# Nanobody mutations at the interface with a TfoX N-terminal domain protein

The target is a TfoX N-terminal domain-containing protein from Bacteroidota.

Target sequence: MKISLLKAFFAKFNSKNYFMAYSTDLADRIRERLSEVAGIEVSEKKMFSGLSFLVNGKMCINVSHDNLMCRYDPDLEEEVSEKNGFLPMMMKGKQLKGYCYVEPAGFQKPDDFEYWIKICLEYNSIAKASKKK

Starting nanobody, numbered sequentially rather than by an antibody scheme: QLQLVESGGGLVQPGGSLRLSCEASGSNALIPQMAWYRQAPGKQRELVAWITFIGITNYADSVKGRFTISRDNAKNTVYLQMNSLRPEDTAIYYCAANTLLGGDVDTHWGKGTPVTVSS

Co-folded model of the target and the binder:
């Protein structure tokens, strides 16, 4: 009985993981952390392989599959590019500043996760929303 | 205004190949994610494949190993190489893009290109 229940669990687990577009655990982690921030409005928009967290109507931080996708002050690029798990966005052979992906190794530790959340929130507070009408 | 224009669809025999293209134009938005969807008559639209800006991909089970998604970020163009086509691949194929312009996140859809696989 115990062995057959375990086999059924693994079969169900494997089937579920095969269709996951993005890490819901990472999304929950971000959602919980943003809920601790006073005075902001948070909304979520689904993407094909991820979930975008908008703060005060502007993209703040995304889940992209199993990675973070971060929007930050381009002036921080040198510091950010040296972080563990940093993945640059390349456009026409040149790095696009102010955006990156972060692999899971770069946010496993609470202090590392907090770093990314904080720089994204800080930039969100000064970033302009371009959409109108 | 961003526009997505698909091309490359048509009639092909089972076992054949087609290559779809979709060019995004009319905007300077960043396009973090692009995808192909398809809709057969009388069925719901379904995901075929997606690709991120850095080249991470995923495929529906029904096309895995036969279809390959790729993108050229310099041209804002996504491709779908469809090999070993089957009659059940018959559908209208839609290009889709997640866009980021400033702080705004949006989704855009092309008008579709028909693909018919018939003997």
């Amino acid at each position: 009985m115990k062995i057959s229940l375990l086999k059924a669990f693994f079969a169900k687990f494997n089937s579920k993981n095969y269709f996951m577009a993005y890490s819901t655990d990472l999304a929950d982690r971000i959602r919980e952390r943003l809920s601790e921030v006073a005075g902001i409005e948070v909304s979520e928009k689904k993407m094909f392989s991820g979930l975008s967290f908008l703060v005060n109507g502007k993209m703040c931080i995304n889940v992209s599959h199993d990675n973070l996708m971060c929007r930050y002050d381009p002036d921080l690029e040198e510091e950010v590019s040296e972080k563990n798990g940093f993945l640059p966005m390349m456009m026409k052979g040149k790095q696009l500043k102010g955006y990156c992906y972060v692999e899971p190794a770069g946010f496993q530790k609470p202090d590392d996760f907090e770093y990314w959340i904080k720089i994204c929130l800080e930039y969100n507070s000064i970033a302009k929303a371009s959409k109108k009408k | 205004q961003l526009q997505l224009v698909e091309s490359g669809g048509g009639l092909v025999q089972p076992g054949g190949s087609l290559r779809l293209s979709c060019e995004a134009s009319g905007s300077n938005a960043l396009i973090p994610q692009m995808a192909w969807y398809r809709q057969a008559p009388g069925k719901q639209r379904e995901l075929v494949a997606w690709i991120t800006f850095i080249g991470i991909t995923n495929y529906a089970d029904s096309v895995k190993g036969r279809f390959t998604i790729s993108r050229d970020n310099a041209k804002n163009t996504v491709y779908l190489q469809m090999n070993s086509l089957r009659p059940e691949d018959t559908a209208i194929y839609y290009c889709a893009a997640n866009t980021l312009l400033g702080g705004d996140v949006d989704t855009h859809w092309g008008k579709g290109t028909p693909v018919t696989v018939s003997s």

All structures and effects on binding described here are computed, so treat them as plausible estimates rather than measurements.

1. G103Q, in the binder's CDR3, is predicted to impair binding. The original glycine makes a backbone-to-backbone hydrogen bond with target M59. Glutamine keeps that bond and lays its side chain against target K58 and R71, while binder P32 loses contact with target M47. The added contacts bring no net benefit, perhaps because the polar amide is partly shielded from water without finding a hydrogen-bond partner. The starting design remains the parent.

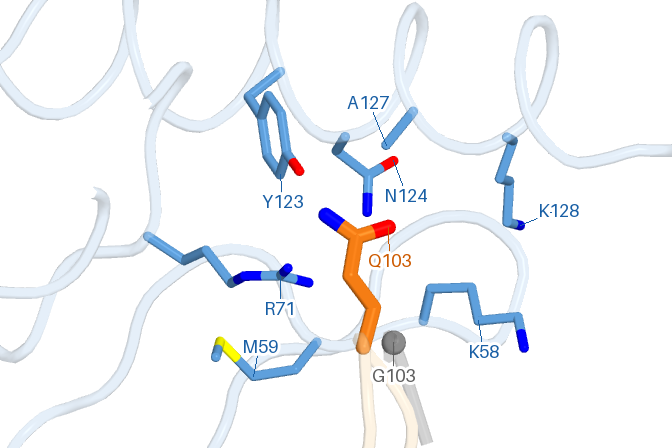
G103Q beside target K58, M59 and R71, with the old side chain in gray, the new one in orange and target residues in blue. Throughout, dashed lines are the polar contacts of just the one model drawn; the text counts only contacts that most of the models share.

2. L30Q in CDR1 and G102S in CDR3 together reduce predicted binding sharply. Binder L30 rests on a hydrophobic patch formed by target M89, L96 and Y99, and glutamine retains only the first two contacts. S102 gains a backbone hydrogen bond with target S130, which the glycine only grazes. Putting a polar group on a greasy patch is a likely cost, but this mutant cannot separate the two mutations. Neither is kept.

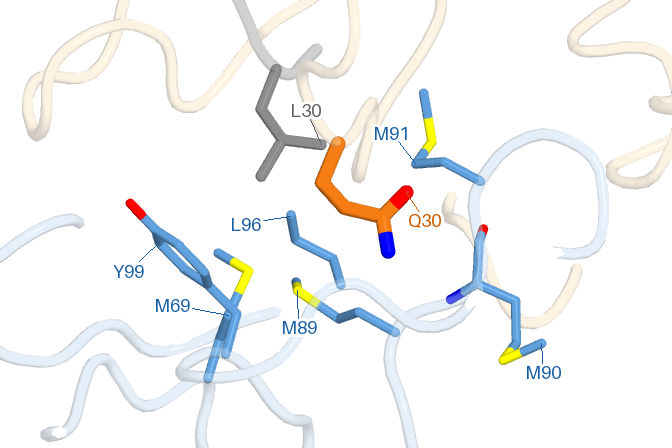
L30Q among target M89, M91, L96 and Y99.

3. The CDR3 double mutant N98D and L100Y is inferior to the parent by the score. Binder N98 lies against target M47 and F48 and hydrogen-bonds to the F48 backbone. Aspartate, which lacks the amide's donor group, stays in place but loses that bond. Y100 keeps the leucine's contact with target M59, trades target Y99 for M69, and hydrogen-bonds to target N62. Nearby, binder Q33 loses its bond to the target S49 backbone. The missing backbone bonds may outweigh the gains, though either mutation could be responsible, and the parent stands.

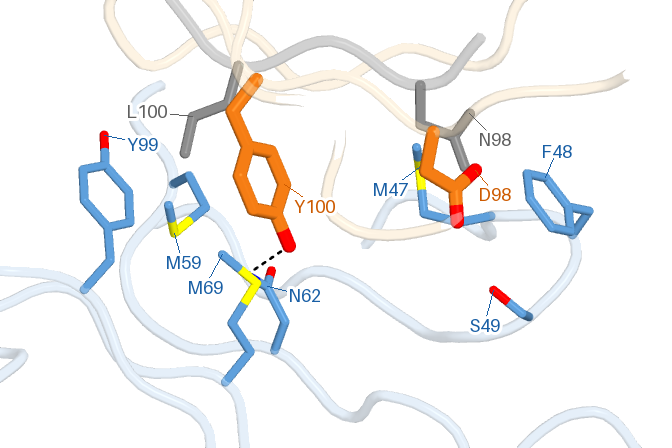
N98D and L100Y with target M47, F48, M59, N62, M69 and Y99.

4. N98R is predicted to impair binding severely. The mutant cannot be placed reliably on the target, so there are no new contacts to interpret. A reasonable inference is that long, charged arginine does not fit where asparagine meets target M47 and F48. The mutation is dropped.

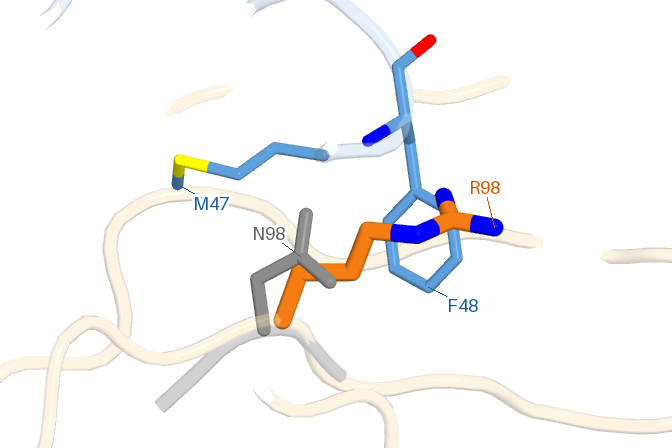
N98R, superimposed on the parent's pose, next to target M47 and F48.

5. With N98W and G103E, predicted binding is greatly reduced. Again, no trustworthy arrangement of the complex emerges. Tryptophan may be too bulky for the asparagine's place beside target F48, and glutamate adds a charge where glycine pairs with the target M59 backbone. Their separate effects are unknown, and neither is carried forward.

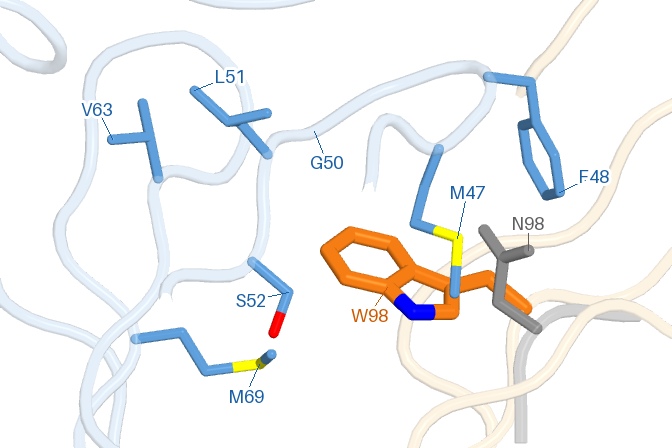
N98W with target M47, F48, S52 and M69.

6. G103L leaves predicted binding essentially unchanged. Leucine preserves the backbone bond to target M59 and adds side-chain contacts with target K58, M59 and R71. Compare this with glutamine in mutant 1: the position evidently has room for a side chain, and a nonpolar one may sit more comfortably along the aliphatic stems of lysine and arginine. With no clear gain, the parent keeps G103.

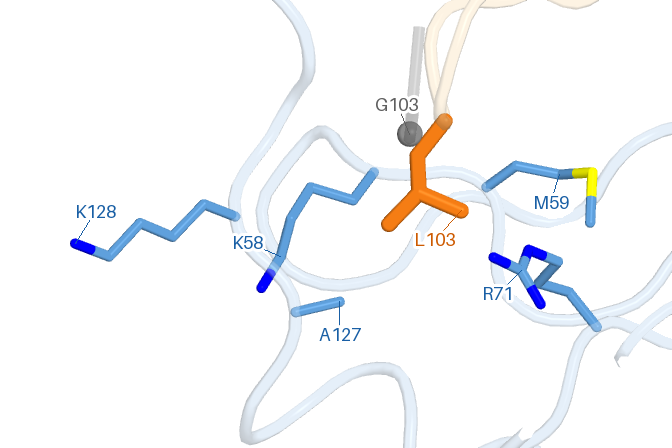
G103L alongside target K58, M59 and R71.

7. N98S reduces predicted binding. Serine still touches target F48, but it loses both the contact with target M47 and the hydrogen bond to the F48 backbone, presumably because it is too short. As a single mutation, it gives cleaner evidence than mutant 3 that these interactions matter. The parent is retained.

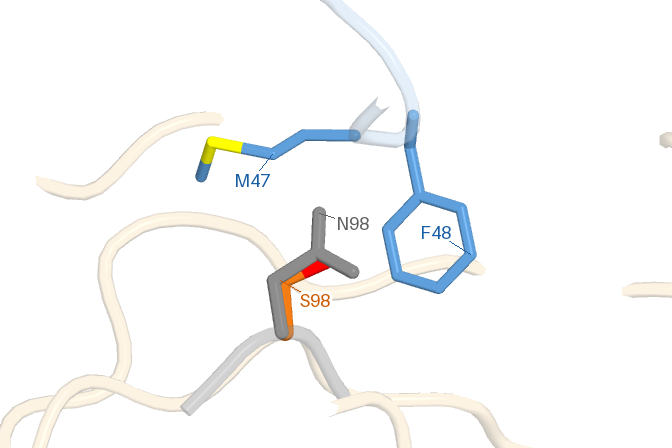
N98S next to target M47 and F48.

8. F53I in CDR2, combined with N98Q, is predicted to improve binding. Binder F53 lies across target M89, M90 and M91, whereas the smaller, branched isoleucine contacts target M89 and Y101. Q98 preserves what asparagine does, touching target M47 and F48 and bonding to the F48 backbone. Binder W50 also gains a hydrogen bond to that backbone, and binder V105 shifts its packing from target K45 and S52 toward M47. Glutamine plausibly suits position 98 because it retains a neutral amide with enough reach, but the gain cannot be assigned to either mutation alone. This double mutant becomes the parent.

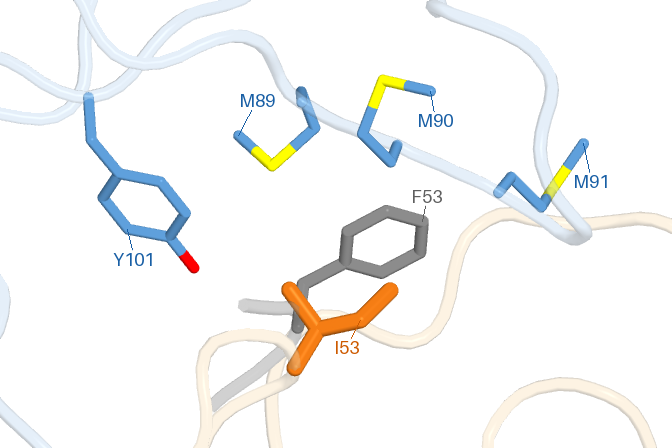
F53I with target M89, M90, M91 and Y101.

9. G102M makes no appreciable difference to predicted binding. In the current parent, G102 shares a backbone hydrogen bond with target S130. Methionine keeps it and adds further hydrogen bonding and packing with the same residue. These extra contacts appear to be worth little overall, and glycine stays.

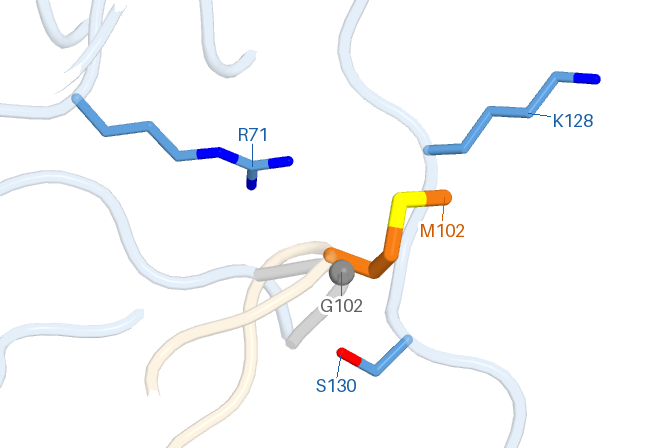
G102M near target R71, K128 and S130.

10. D104I, also in CDR3, is superior to the parent by the score. The aspartate forms a salt bridge with target K45, while isoleucine merely brushes target G57 and K58, so the local contacts do not explain the gain. The rest of the loop adjusts: binder L100 picks up target M69 and binder V105 regains target K45, although binder G102 loses its bond to target S130 and binder T107 leaves target F48. Perhaps the loop settles more favorably, and the salt bridge does little more than repay the cost of taking its charges out of water. D104I joins the parent.

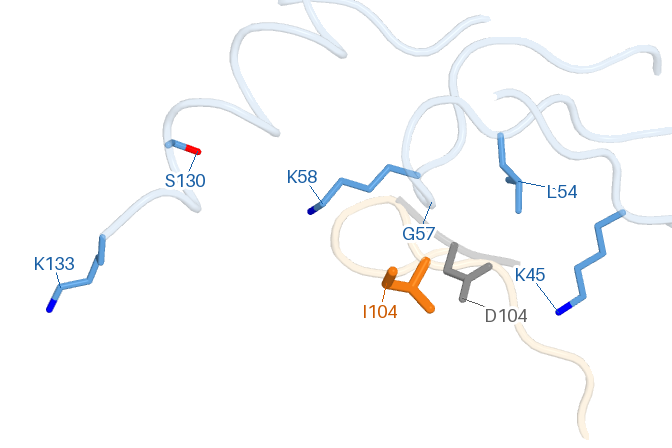
D104I with target K45, G57, K58 and S130.

11. G102S, this time alone, is predicted to impair binding. Glycine and serine both make only glancing contact with target K58 and R71, so the contacts offer no explanation. It is tempting to argue that the loop needs glycine's flexibility, but methionine is tolerated here in mutant 9, albeit in a different parent. The parent keeps G102.

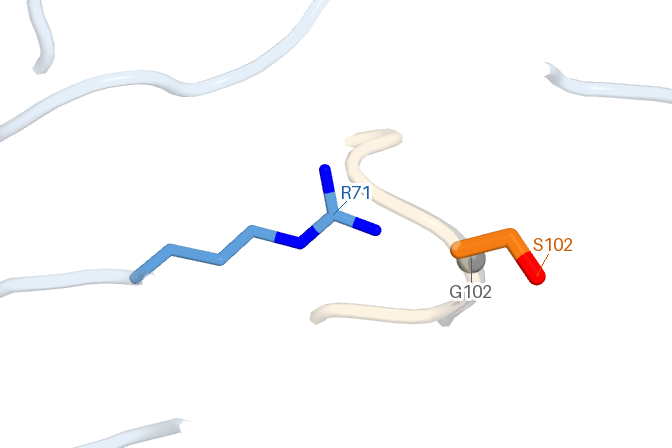
G102S near target R71.

12. With I56V in CDR2, predicted binding stays about level. Both side chains rest against target H65, and in the mutant binder W50 touches that histidine too. Valine is one carbon smaller but similarly branched and nonpolar, which seems sufficient for this contact. The mutation is not adopted.

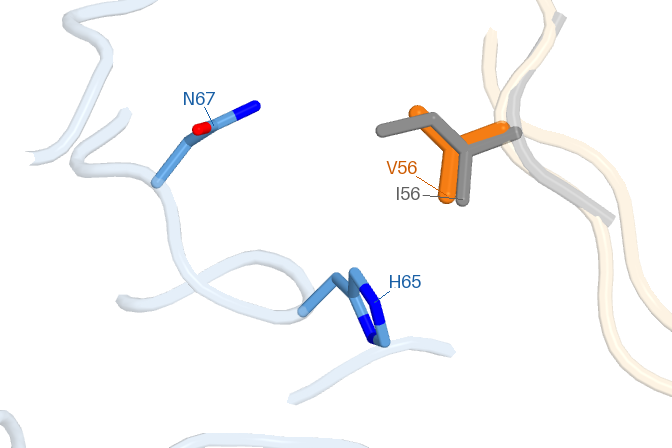
I56V beside target H65 and N67.

13. Q33D in CDR1 improves predicted binding. Glutamine hydrogen-bonds to the backbone of target F48 and S49 and to the S49 side chain. Aspartate keeps these bonds and gives up only the contact with target M47. Since no new partner appears, the gain may lie in the quality of the bonds: a short, charged carboxylate is a good acceptor for backbone NH groups and a serine hydroxyl, and it has less flexibility to lose. The parent now carries D33.

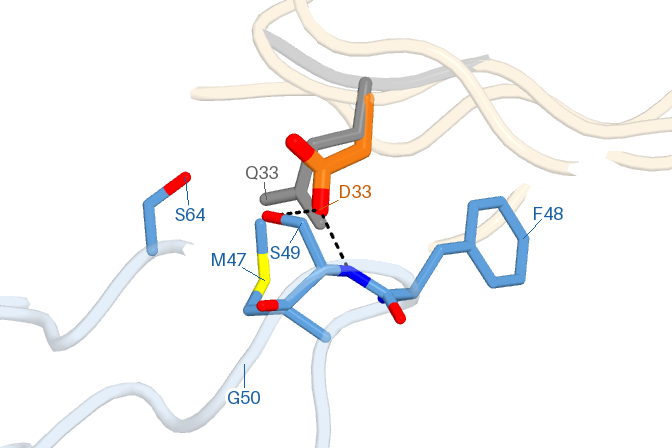
Q33D with target M47, F48, S49 and S64.

14. D106N in CDR3 is on a par with the parent by the score. Aspartate and asparagine alike scarcely reach target K45, which suggests that a charge at this position contributes little in this parent. D106 remains.

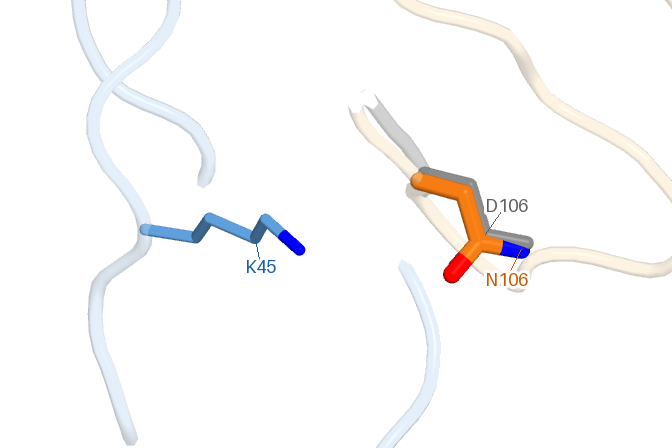
D106N near target K45.

15. With D33L, predicted binding is reduced. Leucine fits against target M47, F48 and S49, but its side chain can make none of the aspartate's hydrogen bonds. Elsewhere, binder L30 loses target M89 and binder T107 regains target F48. Taken together, glutamine, aspartate and leucine suggest that position 33 needs a hydrogen-bond acceptor more than extra hydrophobic contact. The parent keeps D33.

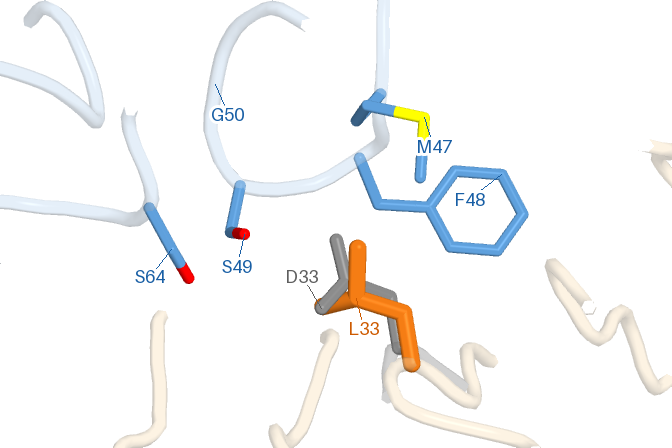
D33L with target M47, F48, S49 and S64.

The best design overall is mutant 13, which carries Q33D, F53I, N98Q and D104I. Its predicted binding is greatly improved over the start, and its interface is modelled with confidence.

Final sequence: QLQLVESGGGLVQPGGSLRLSCEASGSNALIPDMAWYRQAPGKQRELVAWITIIGITNYADSVKGRFTISRDNAKNTVYLQMNSLRPEDTAIYYCAAQTLLGGIVDTHWGKGTPVTVSS

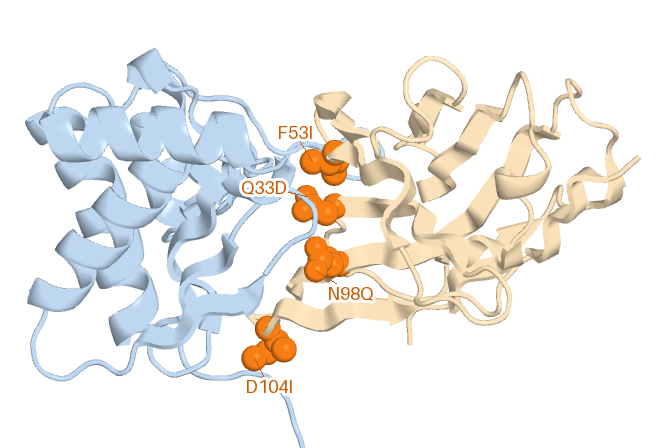
The final complex, with the target in pale blue, the binder in pale orange and the side chains that differ from the start as orange spheres.

Above all, the predictions favor a binder that surrounds the target's M47–F48–S49 loop and satisfies its backbone. Binder A35, Y37, W50 and A96 provide small and aromatic side chains around target F48, while binder D33, W50 and Q98 supply hydrogen bonds. Among the residues tried, position 33 does best with a short acceptor. Position 98 favors a neutral amide, and in the final model its glutamine reaches the backbone of both target K46 and F48.

Around that center, the favored design uses aliphatic side chains on the target's methionine- and tyrosine-rich surface. Binder L30 covers target M89, M91, L96 and Y99, binder I53 and I54 meet target Y101, and binder L100 lies on target M59, M69 and Y99. CDR3 also attaches through its backbone, from G103 to target M59 and from V105 to target K45. Between those two positions, isoleucine is preferred to aspartate at 104 despite making little direct contact.

The predictions argue against a purely hydrophobic residue at binder position 33, a shortened or long charged one at 98, serine at 102 and glutamine at 103. Aspartate or tryptophan at 98 and glutamine at 30 are also suspect, though each appears only in a double mutant. Extra contacts from positions 102 and 103 bring no predicted gain, so judge a mutation by how well its chemistry suits the site rather than by how much it touches.